Mutating a minibinder against a ClbS/DfsB family four-helix bundle protein

The surface covered by the binder was largely helical, with tryptophans and histidines at its center and charged side chains around its edge. It belonged to a ClbS/DfsB family four-helix bundle protein from a candidate division TA06 bacterium. All structures and outcomes here were computed predictions, not laboratory measurements.

Target sequence: MENEELTEAWAKGRKLFFDSVEGLSEERASKPYSMGSWSVKDVVAHLVFWDEELLRSIEALMRGDRPAFLDQDWDSLNAREVARRKDQSLEEMLQDLEESGRGVKSLIASLDEGQLSLRRGQKWKTWDVTIEWLVSGNIGHDGHHARKIAAWRNSLRM

Starting binder, 63 residues: MNDSDEFYAKVLKKLIEKGRPDEARAQLAFFESVDSPEGKKFFEKYENASDEELDEVIDEAFE

Predicted complex (target, then binder):
């Protein structure tokens, strides 16, 4: 996939996420919306972390190093990063997401197709970990959360 | 299904068309894993889907 197409898809997914939380109050954003766990604020914190981890992982791959998250317990990472931002306001967290997103978009836009598909010998299970692989997952993730949040908000219209 | 879901589903299906269904499985499993505290369990869910089932499994993931 070419970097322009990938950058556009990323930006579209991120816009969908911001649209899904547009106008949400601090109070509603702080209440769990899914079965048994996360609020919208928790999702924002989670996305900021994975933006930051994506940036670190892309830089690691370009250096020939192994992305750190591949050897960590992702459930523990998610719980820690959600807890770390617990006392931030929704506005502050959305500003952090804007900042992390600008970094992601800028980095993806700077990479050519060869860099996106570069194989550096890093594997997760039997699959090569490429920059394109990481970015594609990040894109799908934004849309996934946007869909779930939109559905939840529609259920509240009464 | 939103436009981002449609785009990503097309990316996965293009991998299948190119003869790379194992990469599509890994991507779909990665997609689900970052959403869940127990995300590692999704990789078993998708590893055993046949190539024929995989097209339908992708559509279901974005419903």
């Amino acid at each position: 996939m070419e970097n322009e197409e990938l950058t556009e898809a990323w930006a579209k997914g991120r816009k969908l996420f911001f649209d899904s939380v547009e106008g949400l109050s601090e109070e509603r954003a702080s209440k769990p919306y899914s079965m048994g766990s996360w609020s919208v604020k928790d999702v924002v914190a989670h996305l900021v972390f994975w933006d930051e981890e994506l940036l670190r992982s892309i830089e690691a791959l370009m250096r020939g190093d192994r992305p750190a998250f591949l050897d960590q317990d992702w459930d523990s990472l998610n719980a820690r990063e959600v807890a770390r931002r617990k006392d931030q306001s929704l506005e502050e967290m959305l500003q952090d997401l804007e900042e992390s997103g600008r970094g992601v978009k800028s980095l993806i836009a700077s990479l050519d197709e060869g860099q996106l598909s570069l194989r550096r010998g890093q594997k997760w299970k039997t699959w090569d970990v490429t920059i394109e692989w990481l970015v594609s997952g990040n894109i799908g993730h934004d849309g996934h959360h946007a869909r779930k949040i939109a559905a939840w908000r529609n259920s509240l219209r009464m | 299904m939103n436009d981002s879901d449609e785009f990503y589903a097309k990316v996965l299906k293009k991998l299948i068309e190119k003869g790379r269904p194992d990469e599509a499985r890994a991507q779909l499993a990665f997609f689900e894993s970052v959403d869940s505290p127990e995300g590692k369990k999704f990789f078993e869910k998708y590893e055993n889907a046949s190539d024929e089932e995989l097209d339908e499994v992708i559509d279901e993931a974005f419903e």

Each variant was made from, and compared with, the best design so far, called the working design. All mutations were in the binder.

The first mutation, D5N, removed the charge from Asp5 in helix 1, which formed a salt bridge with the target's Arg147. Predicted engagement of the target waned. The variant could not be placed reliably, but a neutral amide cannot form an ion pair, which probably explained the loss.

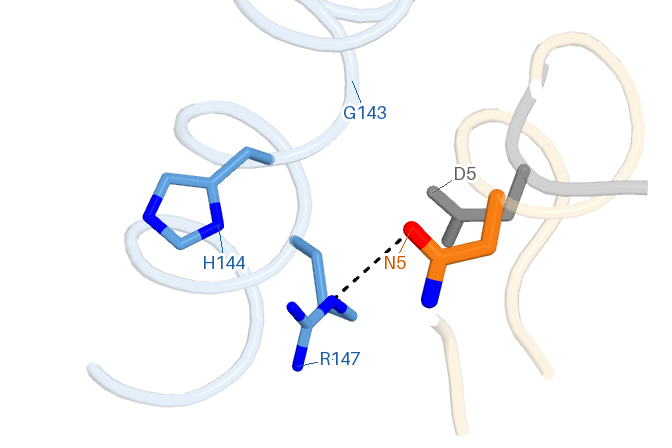
D5N near target Gly143, His144 and Arg147, with the old side chain gray, the new one orange and target residues blue. Here and below, any dashes link polar atoms that lie close in one sampled model; the text counts only contacts that most of the models share.

D22G and E23A changed helix 2, where Asp22 made a backbone hydrogen bond with target Trp127, and Glu23 grazed target Arg119 and Trp127. This variant was predicted to be a much weaker binder. Its position was uncertain, and neither mutation could be blamed alone, although glycine often destabilizes helices.

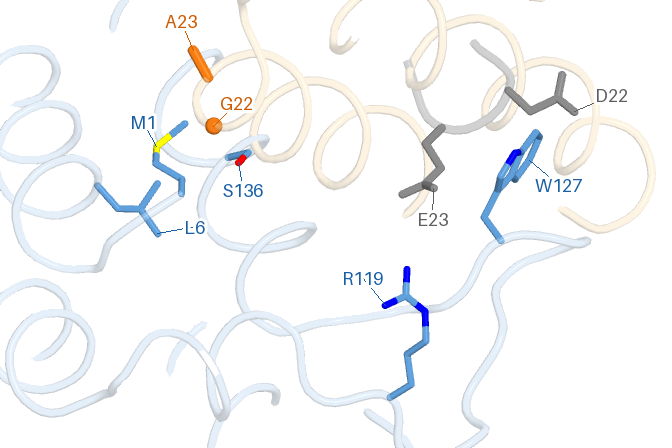
D22G and E23A, overlaid on the earlier pose, with target Arg119 and Trp127.

F43R replaced a helix 3 phenylalanine lying against target Trp74, Trp124 and Lys125. The model estimated that it improved binding. Arg43 formed a salt bridge with target Asp75, and the binder shifted, bringing its Glu23 onto target Trp127 and its Ala26 onto target Trp124. The ion pair, the new placement or both may have helped. F43R was carried forward.

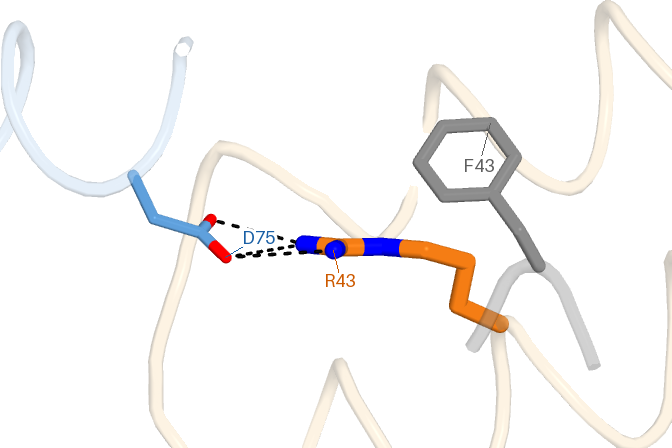
F43R and target Asp75, with the old binder overlaid on the new pose.

D35Y altered the end of helix 2, where Asp35 now only brushed target Trp38. The variant was expected to gain a great deal of affinity. The binder shifted again, and Tyr35 settled against target Trp50, Gly137 and His141, with a backbone hydrogen bond to target His46. The ring probably filled a hollow that aspartate could not, outweighing the loss of the binder's Arg43 salt bridge. D35Y joined the working design.

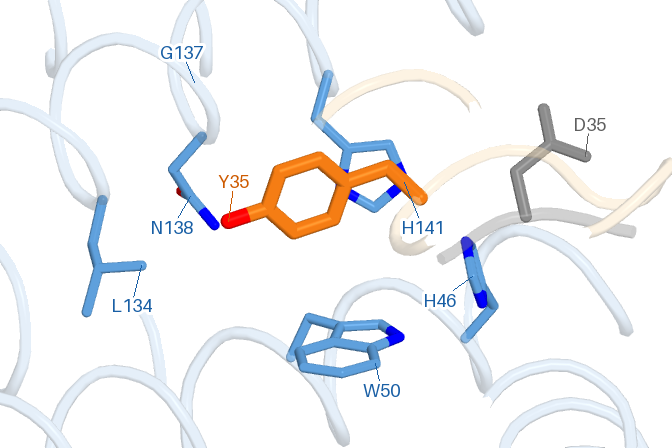
D35Y among target His46, Trp50, Gly137 and His141, with the old binder overlaid on the new pose.

The next variant combined D5Q, F7W, A26I and Y35H. Asp5 paired with target Arg147, Phe7 touched target Met1, Leu6, Ala9 and Ile139, Ala26 met target Trp127, and Tyr35 sat in its hollow. Our model estimated that these mutations diminished binding. Trp7 and Ile26 reached more of the target, but Gln5 made no salt bridge and His35 touched only His141. Those losses plausibly outweighed the gains.

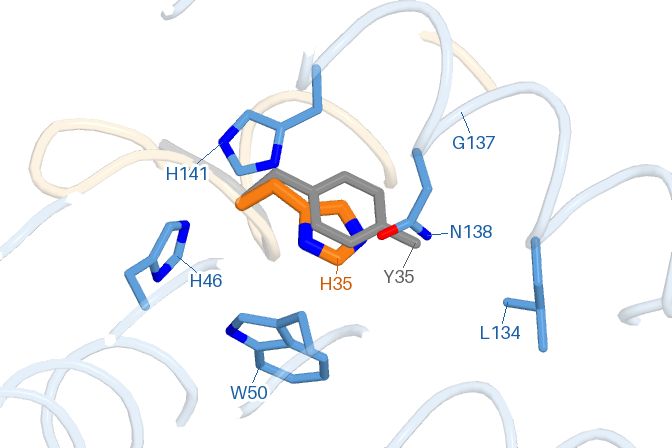
Y35H beside target His46, Trp50, Gly137 and His141.

D3E and K40E changed Asp3, which had no lasting target contact, and helix 3's Lys40, which made a backbone hydrogen bond with target Asp75. Predicted engagement intensified. Glu3 skimmed target Lys12 and Leu16, while Glu40 rested on target Trp74 and Asp75 and hydrogen-bonded to the Trp74 backbone. This closer fit may have offset repulsion from target Asp73 and Asp75, though neither mutation was tested alone. Both were kept.

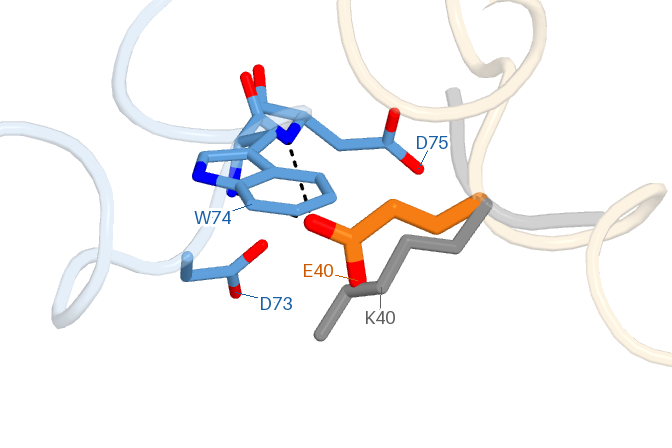
K40E beside target Asp73, Trp74 and Asp75.

K10R, Q27R, E32M and E53D came together. In helix 2, Gln27 lay on target Trp133 and Glu32 grazed target His144; Lys10 and Glu53 had no steady partners. This variant was predicted to be a stronger binder. Arg27 stayed on Trp133 and added a salt bridge to target Glu132 and a hydrogen bond to target Ser136, while Met32 packed against His144. These two were the likeliest contributors, since the others remained out of contact. All four were carried forward.

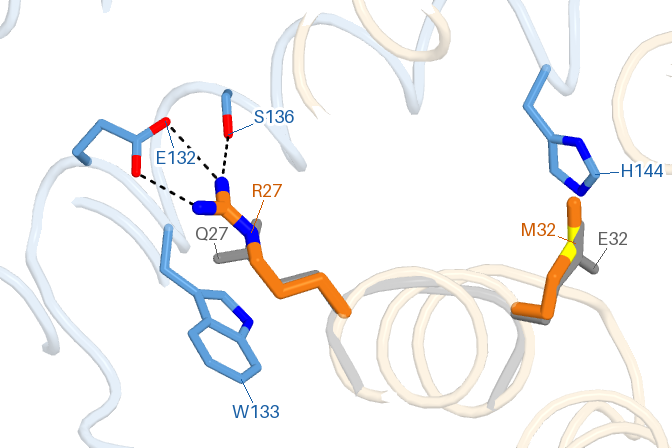
Q27R and E32M with target Glu132, Trp133, Ser136 and His144.

Another variant carried Y8F, V11I, A61L and E63Q. In helix 1, Tyr8 covered target Ser136, Gly137 and Gly140, and Val11 touched Ser136. Near the binder's tail, Ala61 brushed target Arg147 and Glu63 made a backbone hydrogen bond with it. The set was computed to worsen binding greatly. Phe8 lost Gly140 and Ile11 touched target Met1 instead of Ser136, while both tail positions made backbone hydrogen bonds with Arg147. Helix 1 may have fitted less snugly, but these modest changes did not fully explain so large a drop.

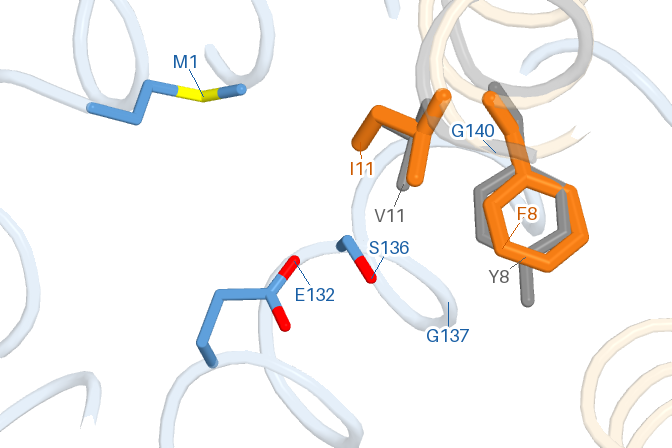
Y8F and V11I near target Met1, Ser136, Gly137 and Gly140.

A29V, M32H, Y35S and E40R replaced Ala29, which grazed target Trp124, Met32 on target His144, Tyr35 in the hollow, and Glu40 on target Asp75. The variant was expected to lose affinity. Val29 packed against Trp124 and Arg40 paired with Asp75, but His32 scarcely reached His144. Ser35 retained backbone hydrogen bonds to target His46 and His145 without any of the ring's packing, suggesting that those bonds alone were insufficient.

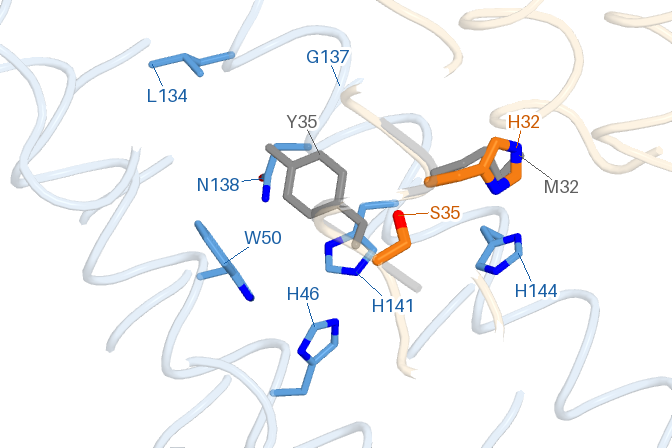
Y35S and M32H with target Trp50, Gly137, His141 and His144.

V34P changed a helix 2 valine nestled against target Trp50, Phe69 and Trp74. Our model estimated that it sharply diminished binding. Pro34 kept Trp74 and a backbone hydrogen bond to target Asn78, but lost Trp50 and Phe69, and the binder's Phe31 and Ser36 left target His144. Proline lacks an amide hydrogen and probably distorted the helix end.

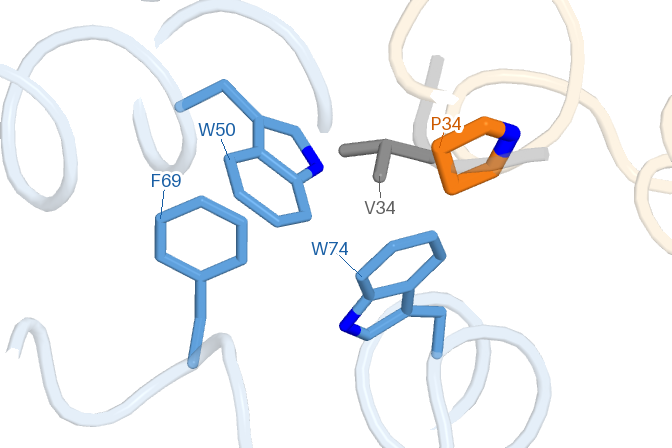
V34P with target Trp50, Phe69 and Trp74.

F30Y added a hydroxyl to helix 2's Phe30, which was surrounded by target Phe69, Leu70, Trp74, Trp124, Trp133 and Leu134. Predicted engagement persisted essentially unchanged. Tyr30 kept the aromatic neighbors but lost both leucines, so the pocket apparently tolerated the hydroxyl without rewarding it. Phe30 was retained.

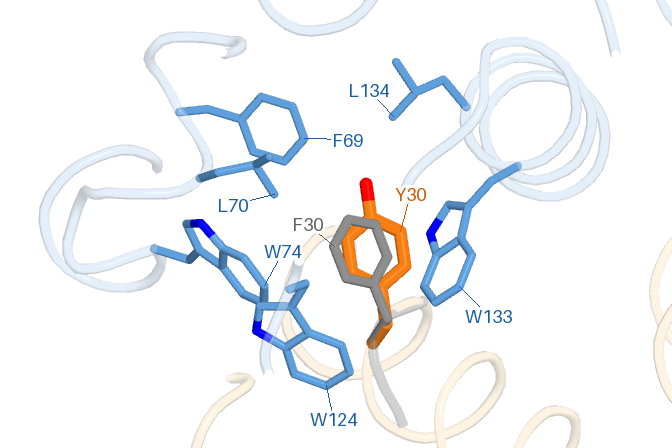
F30Y among target Phe69, Leu70, Trp74, Trp124, Trp133 and Leu134.

N2Q, A29Y, E38L and E47H followed. Asn2 touched target Leu16 and hydrogen-bonded to the target's Gly143 backbone, Ala29 and Glu38 brushed target Trp124 and Asp75 respectively, and helix 3's Glu47 paired with target Lys125. This variant was predicted to be a weaker binder. Tyr29 lay against Trp124 and Leu38 changed little, but Gln2 lost its contacts and His47 made no salt bridge. Either loss could have contributed.

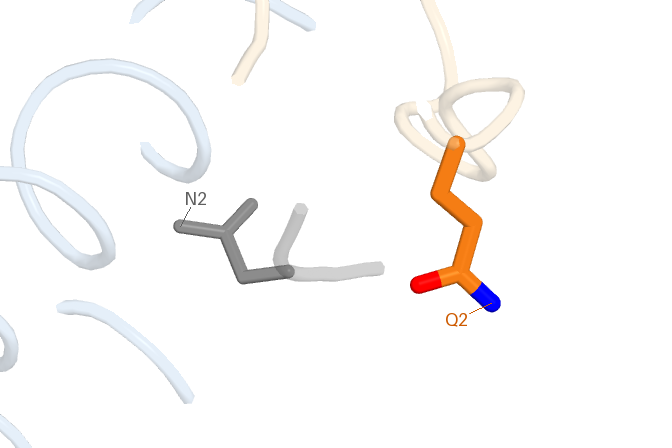
N2Q, with the old binder overlaid on the new pose.

E40D and F62L shortened Glu40, which lay on target Asp75, and helix 4's Phe62, which grazed target Arg147. The pair was computed to worsen binding. Leu62 made a backbone hydrogen bond with Arg147. Asp40 kept its contacts but sat near the like charges of target Asp73 and Asp75, and helix 1 lost some packing. Repulsion was one possible cause.

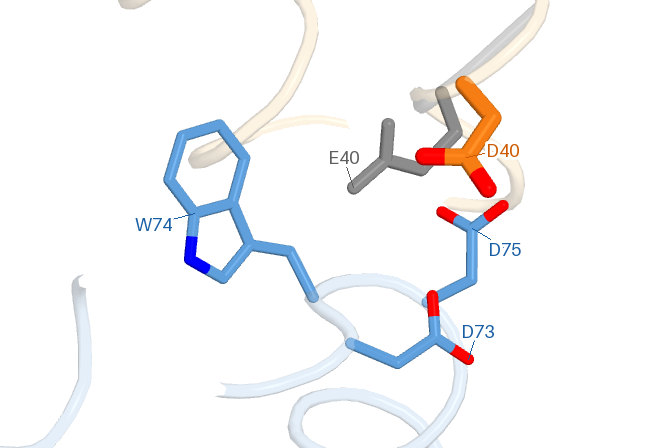
E40D beside target Asp73, Trp74 and Asp75.

N2L, R20Q, F30N and V34I altered Asn2 at target Gly143, Arg20 near the like-charged target Arg119, and Phe30 and Val34 in the aromatic patch. The variant was expected to lose affinity. Ile34 preserved valine's contacts, Leu2 and Gln20 had no steady partners, and Asn30 touched only target Trp124. Emptying the nonpolar pocket probably mattered, though the binder's Asp5 also lost its salt bridge.

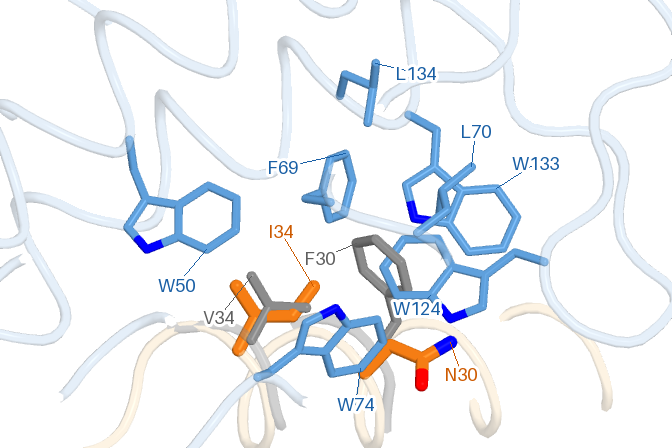
F30N and V34I with target Trp50, Phe69, Trp74, Trp124 and Trp133.

Y35D restored aspartate in place of the tyrosine lying against target Trp50, Gly137 and His141. Our model estimated that it greatly diminished binding. Asp35 touched only target His145, and the binder's Arg27 parted from target Glu132. As a single reversion, this supported the inference that the ring anchored the interface.

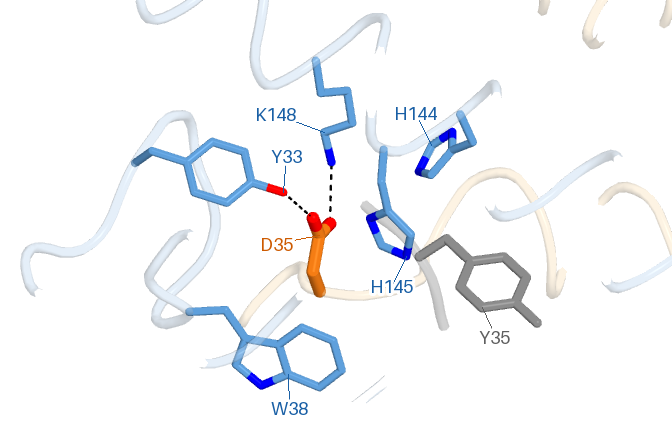
Y35D near target Trp38, His144 and His145, with the old binder overlaid on the new pose.

E47R reversed the charge of Glu47, the partner of target Lys125. Predicted engagement waned. Arg47 found no stable contact and helix 1's packing rearranged. As with histidine here, the missing salt bridge was a likely reason.

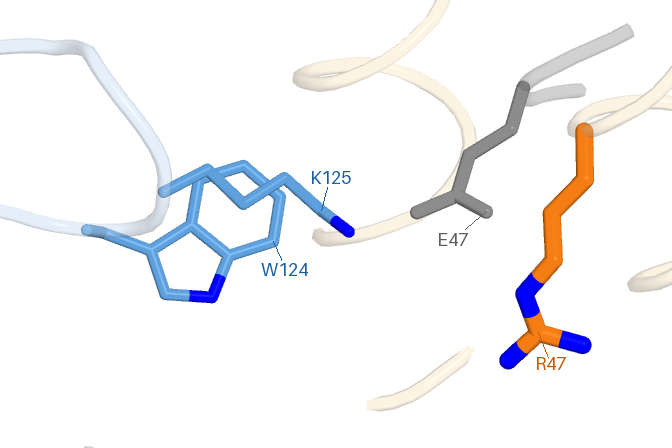
E47R near target Trp124 and Lys125.

F62I replaced Phe62, which made only glancing contact with target Arg147. This variant was predicted to be a weaker binder. Ile62 made a backbone hydrogen bond with Arg147 and the binder's Glu6 paired with that arginine, but its Asn2 lost target Leu16 and Gly143. The local contacts did not explain the result; Phe62 may have supported the binder's own fold.

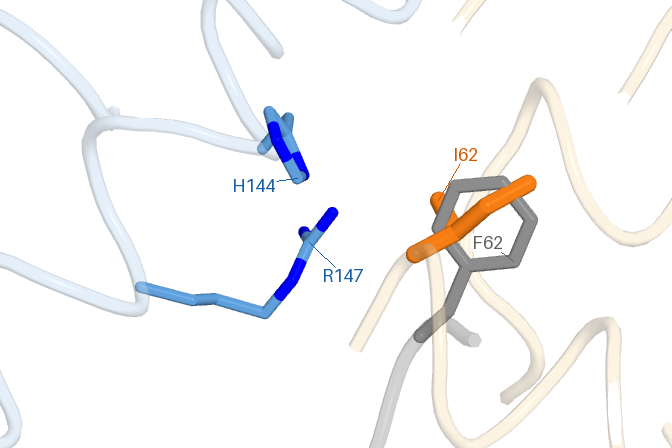
F62I near target His144 and Arg147.

The best design overall carried D3E, K10R, Q27R, E32M, D35Y, K40E, F43R and E53D. It was predicted to bind far better than the starting design, with a confidently modelled interface.

Final binder: MNESDEFYARVLKKLIEKGRPDEARARLAFFMSVYSPEGEKFREKYENASDEDLDEVIDEAFE

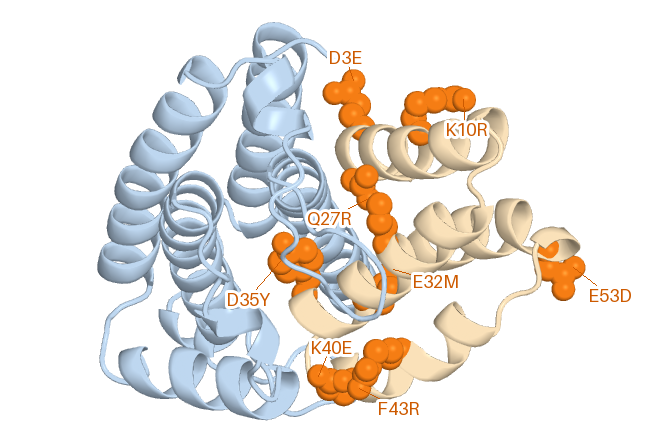
The final complex, with the target pale blue, the binder pale orange and side chains differing from the start as orange spheres.

The predictions favored a binder anchored through helix 2: tyrosine at position 35 against target Trp50, Gly137 and His141, phenylalanine or tyrosine at 30 in the aromatic pocket, and valine at 34. Around this core they favored acids at binder positions 5 and 47, facing target Arg147 and Lys125, and arginine at 43, although its initial salt bridge did not persist. Support for the binder's Arg27, Met32 and Glu40, and for keeping Asn2, Tyr8, Val11, Asp22 and Glu23, came only from combined mutations. The changes to avoid, by these predictions, were small polar residues at 30 or 35, proline at 34, neutralizing or reversing the acids at 5 and 47, and replacing Phe62 with an aliphatic side chain.